Designing a minibinder for a Flavobacterium lipocalin-like protein

The starting design is a 94-residue minibinder aimed at a lipocalin-like domain-containing protein from an unclassified Flavobacterium. Every structure and binding outcome described here is computed, not measured.

Target sequence: MKKYLLFFVLILLSSCNNDDTPKNDDAEVAKKLQGKWSWTSTTNGVDGTITTPETEKKTILLEFSGTSFKKYIDGTLTINTTFEIVTQQVGGETPIQQTLVIGGYYQISNKKALFVPTHSFEGLKINGNKLNLNKICNKCNASEYVRLN

Starting binder: EEELEPPENGPNILIEKERISDTHVKLTFTFIFEDGSEKVAEKIVKVKPGEEFKFPDFSFPLMKRSLEDKLEKLKNGEIKEEDLIKIIEPFIKQ

In silico complex, binder last:
Amino acid sequence: MKKYLLFFVLILLSSCNNDDTPKNDDAEVAKKLQGKWSWTSTTNGVDGTITTPETEKKTILLEFSGTSFKKYIDGTLTINTTFEIVTQQVGGETPIQQTLVIGGYYQISNKKALFVPTHSFEGLKINGNKLNLNKICNKCNASEYVRLN
Amino acid sequence: EEELEPPENGPNILIEKERISDTHVKLTFTFIFEDGSEKVAEKIVKVKPGEEFKFPDFSFPLMKRSLEDKLEKLKNGEIKEEDLIKIIEPFIKQ
Repeated sequence: MKKYLLFFVLILLSSCNNDDTPKNDDAEVAKKLQGKWSWTSTTNGVDGTITTPETEKKTILLEFSGTSFKKYIDGTLTINTTFEIVTQQVGGETPIQQTLVIGGYYQISNKKALFVPTHSFEGLKINGNKLNLNKICNKCNASEYVRLN
Repeated sequence: EEELEPPENGPNILIEKERISDTHVKLTFTFIFEDGSEKVAEKIVKVKPGEEFKFPDFSFPLMKRSLEDKLEKLKNGEIKEEDLIKIIEPFIKQ
């Protein structure tokens, strides 16, 4: 948490100077994010292939409630953790951008269990009832979600 | 069964179970560090005859700062695999 406080101050000062990225208060974005979001598509960053609930025969639902983040695949809870919104640089050559910071989590599958004790990051853009999340790497996948009531 | 979602970067712990007798299950702990290196340890646990060892399906997050700190200490050799297994085991025995 201490490193985020330091980065938060630096990111805010830098973001205020001359960036034409839409101005978003991280707290305001966290408020807009509240509720449930249904996956509509993922675009493969390498070849542009698009996958959907129809092509994959699966559903994905994200739920943001307070600081709680939940992910359901085909109605089954697969991730249950916390989130926060932080405008930051992730990696030395990526731009300062608004990120979804997903806390650690626990998953099980067949004969395996997975513990992820640390945060992960996704680039985030929210526009009305559409949410875009992208992995932060060169030619990584980007996913789109639509708000549910 | 849903597919596991390991992080692209960052440490994680993978636990695998294998029944080795009617009364014993072998747990293999793989401690994966942020640089991709690993440490592996095994622990054998007792089960009742015919009983399946099941990982718990619990909904609250296991996001603990102390577990992250312990993984870093394990990587640096400040603690051993057994020390970290003692912390994890109560959460996977149900």

The binder's first strand pairs with the target's backbone at K111, A113 and F115. Its N-terminal loop lies across target Q107 to V116, while its helices meet target F115 to T118. Each design mutates the best binder so far, called the reference, and is compared with it.

1. E1L and K17M replace a terminal glutamate that grazes target S109 and N110, and a strand lysine that packs and pairs with target K111. The design is predicted to bind far more weakly. No reliable pose emerges, so the cause is unclear.

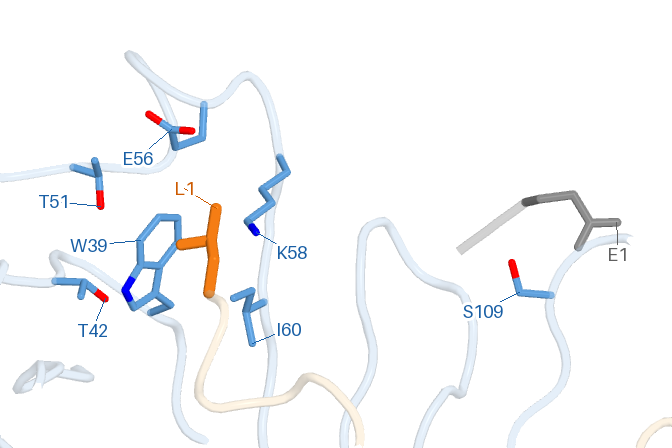
E1L overlaid on the earlier pose near target K58 and S109, with old side chain gray, new orange and target blue. The close-ups each come from a single predicted structure, whose polar contacts are dashed; a bond that most other predictions lack is treated as absent in the text.

2. E1F accompanies L4Y, which replaces a loop leucine nestled against target Q107, I108, S109, K112 and L114. The pair is computed to be strongly unfavorable. F1 only brushes target D74, Y4 moves to target T78, I79, Y105 and Q107, and binder E5 loses its salt bridge to target K71. The larger ring probably displaces the loop.

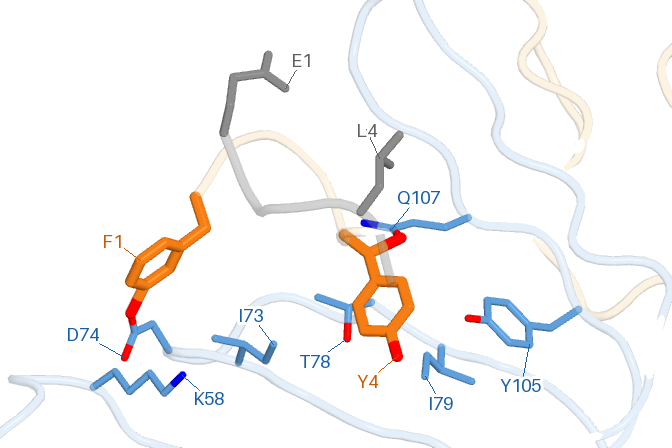
L4Y and E1F with target D74, T78, Y105 and Q107.

3. N12W and E16D alter the first strand, where N12 touches target L114 and V116, and E16 forms a salt bridge with target K112. They are expected to hurt badly. No dependable pose results; tryptophan may be too bulky, or aspartate too short.

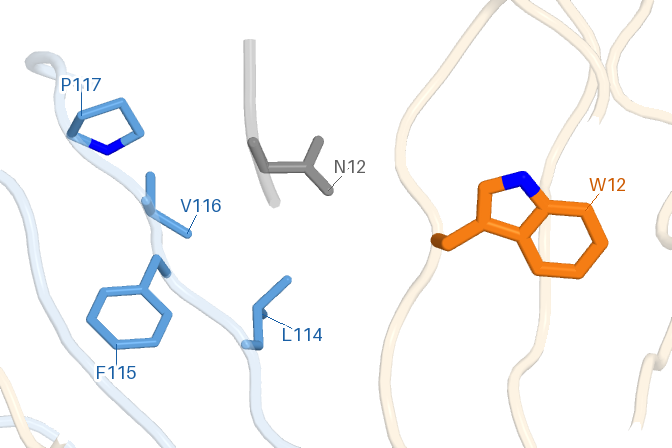
N12W overlaid on the earlier pose near target L114 and V116.

4. E8V changes a loop glutamate skimming target K135, C137 and C140, while L67F enlarges a helix residue resting on target F115 and P117. This design is predicted to bind more tightly and becomes the reference. V8 packs against target K135, F67 keeps leucine's partners, and binder N9 gains a hydrogen bond to the backbone of target I136. Better nonpolar packing at either site could explain the gain.

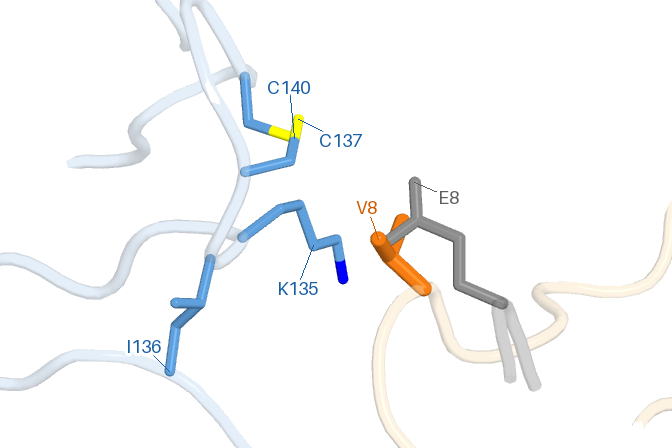
E8V with target K135, I136 and C137.

5. E1Y and N9K come next. Binder E1 now touches target N110, and N9 packs on target V90, F121 and I136, hydrogen-bonding to the latter two. The mutations are predicted to diminish binding sharply. There is no trustworthy pose, but lysine may be unable to reproduce asparagine's compact hydrogen bonding.

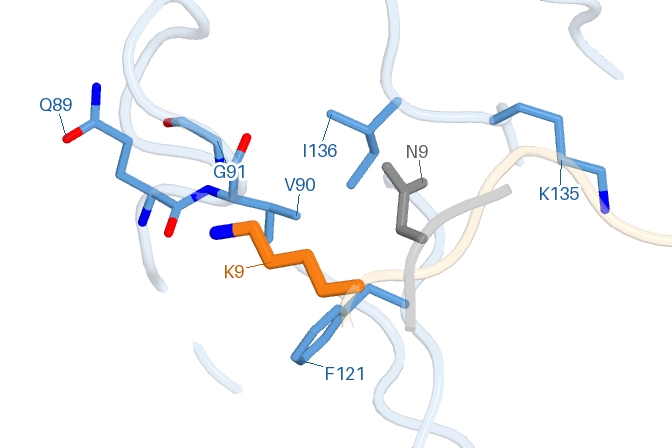
N9K overlaid on the earlier pose near target V90, F121 and I136.

6. N9W replaces that same asparagine, and L4D puts a charge where leucine meets target I108, L114 and their neighbors. The result is computed to be highly unfavorable. No pose is convincing; burying a carboxylate and crowding position 9 are both plausible costs.

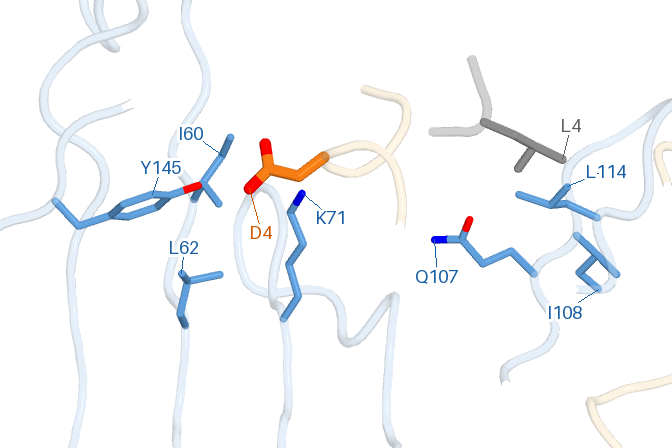
L4D overlaid on the earlier pose near target Q107, I108 and L114.

7. E5Y removes the loop's salt bridge to target K71, and E16Q neutralizes a residue lying against target K112. Binding is predicted to be much weaker. Y5 packs on target I73, T78 and Q107, Q16 hardly reaches the target, and binder V8 and N9 lose contacts. The new packing apparently cannot repay those losses.

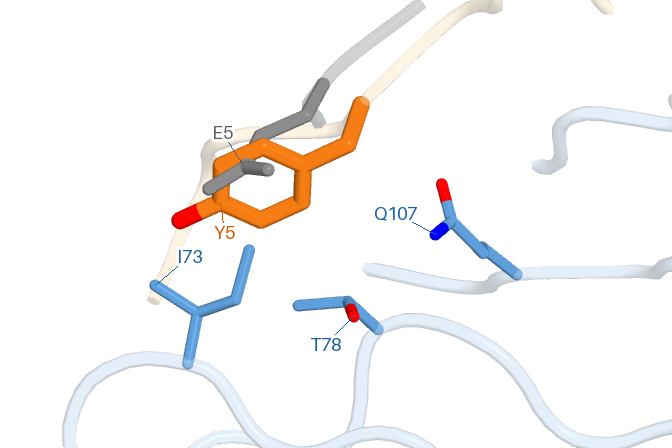
E5Y with target I73, T78 and Q107, the earlier binder overlaid on the new pose.

8. E2V and P7A change a glutamate that brushes target I73, T78 and S109, and a proline lying on target V116 and S120. The pair is predicted to boost binding and is carried forward. V2 packs on target T78, with its backbone hydrogen-bonded to target S109, while A7 retains proline's partners. Binder S59 gains contact with target Y106 and F115. Valine's packing or alanine's freer backbone may help the loop settle.

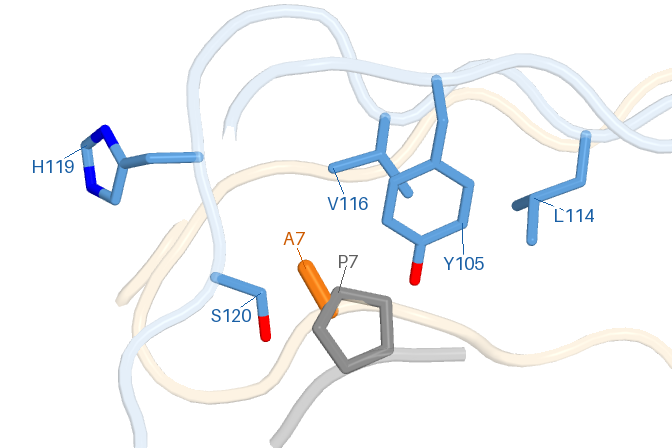
P7A with target V116 and S120.

9. V2E and V8E restore glutamates where the valines touch target T78 and K135. The reversal is expected to hurt. E8 still meets target K135, but E2 leaves target T78 for S109. At least one valine evidently contributes, perhaps because it sheds water more easily than glutamate.

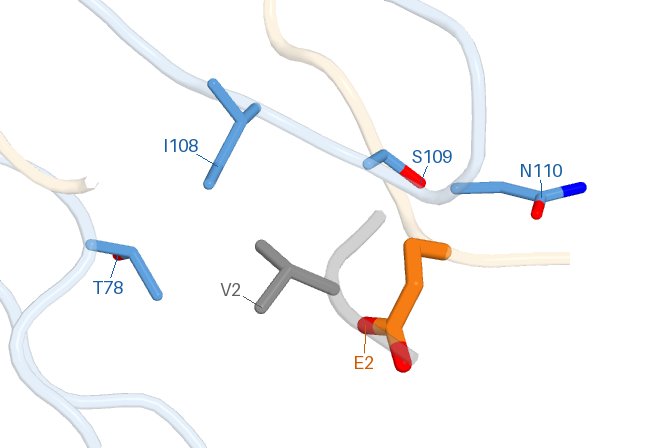
V2E with target T78 and S109.

10. D57E lengthens a loop residue grazing target Y106 and I108, and F58Y adds a hydroxyl to one grazing Y106. Predicted binding is essentially unchanged, so the reference stays. Both residues remain peripheral, which probably explains the tolerance.

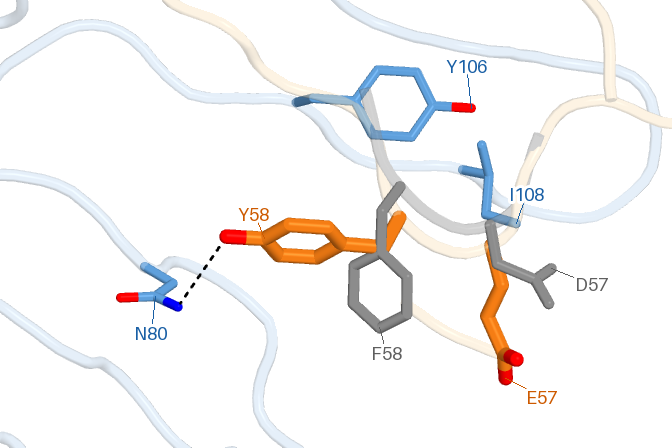
D57E and F58Y with target Y106 and I108.

11. A7P restores proline beside target V116 and S120, while F67Y adds a hydroxyl to the ring on target P117. The design is predicted to bind more weakly. Y67 touches target F115 and P117, but P7 misses target S120 and binder S59 loses its contacts. Proline's rigidity or the added polarity could be responsible.

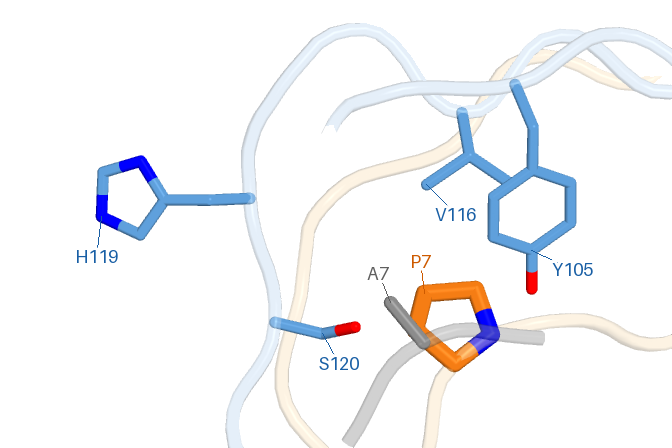
A7P with target V116 and S120.

12. L4Y again replaces the leucine against target I108 and L114, now with I13E, at a residue whose backbone pairs with target F115. They are expected to hurt severely. The pose is uncertain, but tyrosine may disturb the loop as in design 2, and a charge may suit the aromatic F115 poorly.

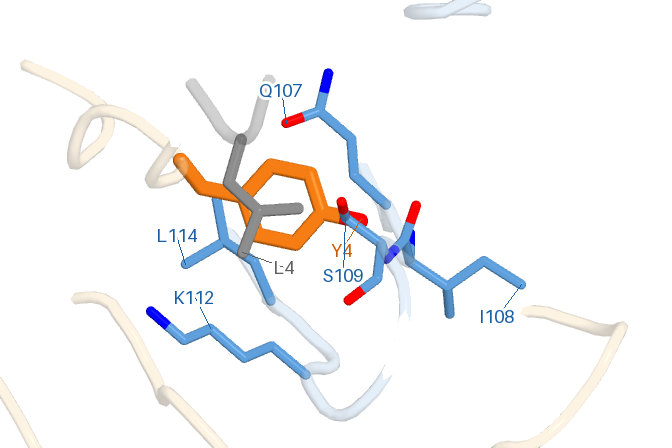
L4Y overlaid on the earlier pose near target I108, K112 and L114.

13. V8H and F67A replace the side chains resting on target K135 and P117, respectively. The combination is computed to be very unfavorable. Neither new residue keeps a steady contact, the binder shifts, and its V2 loses the hydrogen bond to target S109. Losing these nonpolar supports probably loosens the fit.

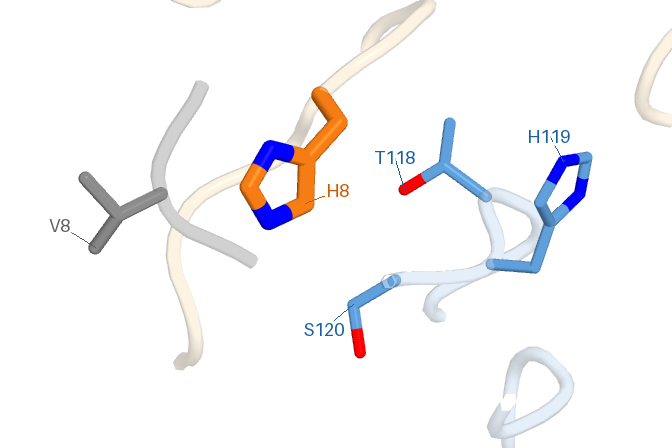
V8H with target T118, H119 and S120, the earlier binder overlaid on the new pose.

14. L4S and F55Q make two hydrophobic loop residues polar. Both touch target I108 and K112, and F55 also covers target A113. The design is predicted to bind much more weakly. No credible pose remains, suggesting that this patch needs nonpolar cover.

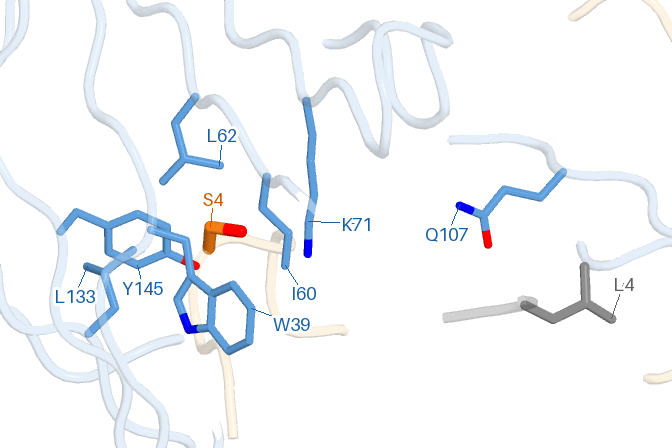
L4S overlaid on the earlier pose near target K71 and Q107.

15. I13R and F58E introduce charges at the strand position paired with target F115 and the loop position skimming target Y106. They are predicted to diminish binding greatly. R13 keeps the pairing and both residues pack on those partners, yet the binder shifts and its L4 leaves target I108 and S109. Accommodating the charges may pull the loop out of place.

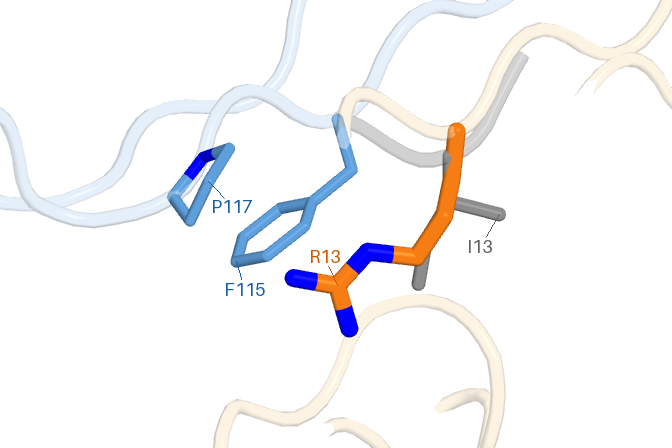
I13R with target F115 and P117.

16. E5R and E68R reverse two charges: E5 bonds with target K71 and Q107, and helix residue E68 rests on target T118. This is expected to hurt considerably. R68 adds contact with target F121, but R5 keeps only its backbone hydrogen bonds. The lost salt bridge, and possibly repulsion from K71, are likely causes.

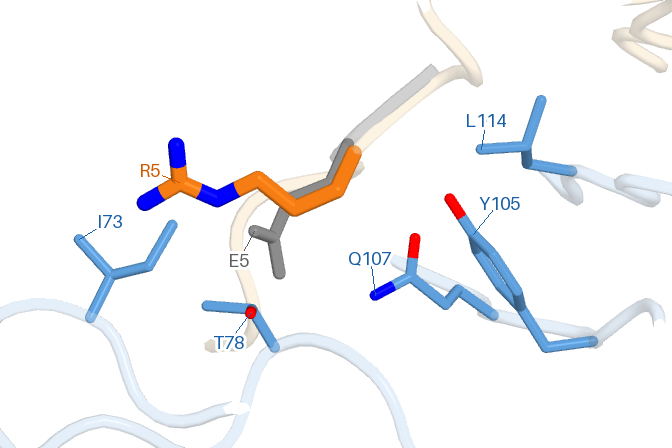
E5R with target Y105 and Q107, the earlier binder overlaid on the new pose.

17. P11Y and E68T change residues touching target P117 and T118, respectively. The pair is computed to be roughly neutral and is not kept. Each retains its partner, suggesting some freedom in side-chain choice here.

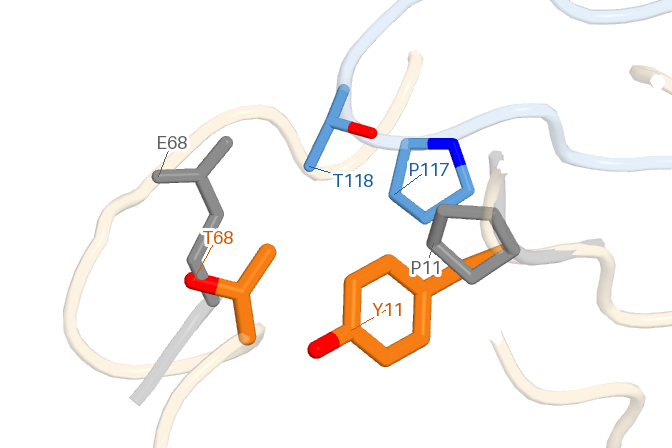
P11Y and E68T with target P117 and T118.

18. V2A trims the valine on target T78, and E5L replaces the glutamate bonded to target K71 and Q107. Predicted binding is far weaker. Backbone hydrogen bonds survive, and L5 packs on target I79 and Q107, but the T78 contact and the salt bridge disappear. As in designs 7 and 16, losing the glutamate probably matters.

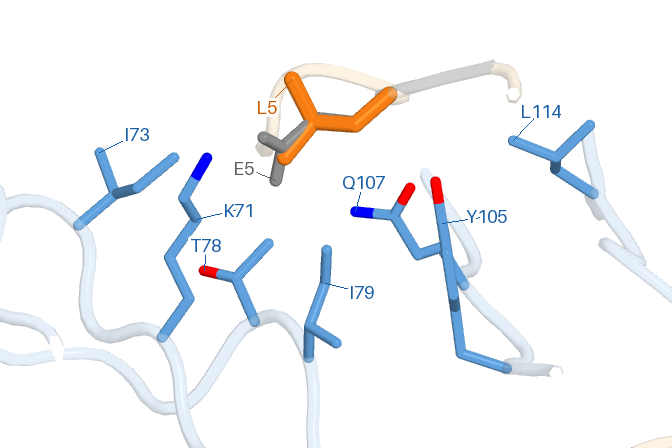
E5L with target K71, I79 and Q107.

The best overall is design 8, carrying E2V, P7A, E8V and L67F. It has a confidently modelled interface and is predicted to bind far more tightly than the start.

Final binder: EVELEPAVNGPNILIEKERISDTHVKLTFTFIFEDGSEKVAEKIVKVKPGEEFKFPDFSFPLMKRSFEDKLEKLKNGEIKEEDLIKIIEPFIKQ

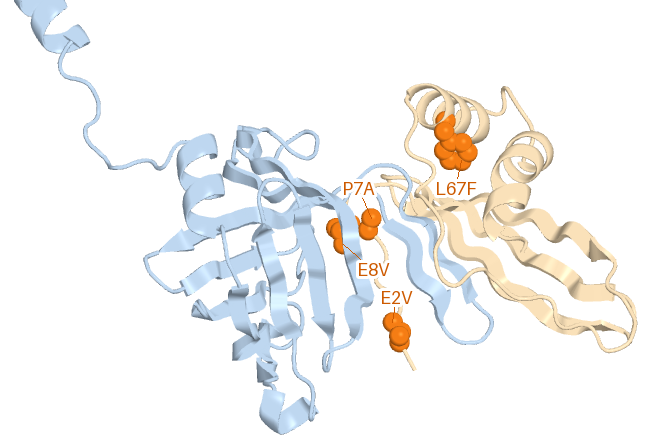
The final complex, with target pale blue, binder pale orange and mutated side chains as orange spheres.

What does this target want? Because mutations come in pairs, each single-position preference is an inference. The predictions favor a binder strand paired with target K111, A113 and F115, and a closely fitted N-terminal loop. That loop does best with leucine at 4 against target I108 and L114, glutamate at 5 beside target K71, and asparagine at 9 near target I136. Small nonpolar residues suit the rest: V2 on target T78, A7 on target V116 and S120, and V8 on target K135.

Elsewhere, the predictions favor hydrophobic binder residues: I13 by target F115, F55 on target I108 and A113, and F67 on target P117. Binder positions 11, 57, 58 and 68 tolerate some substitutions. They argue against bulky or polar replacements at 4, large residues at 9, charges at 13, and any loss of the negative charge at 5.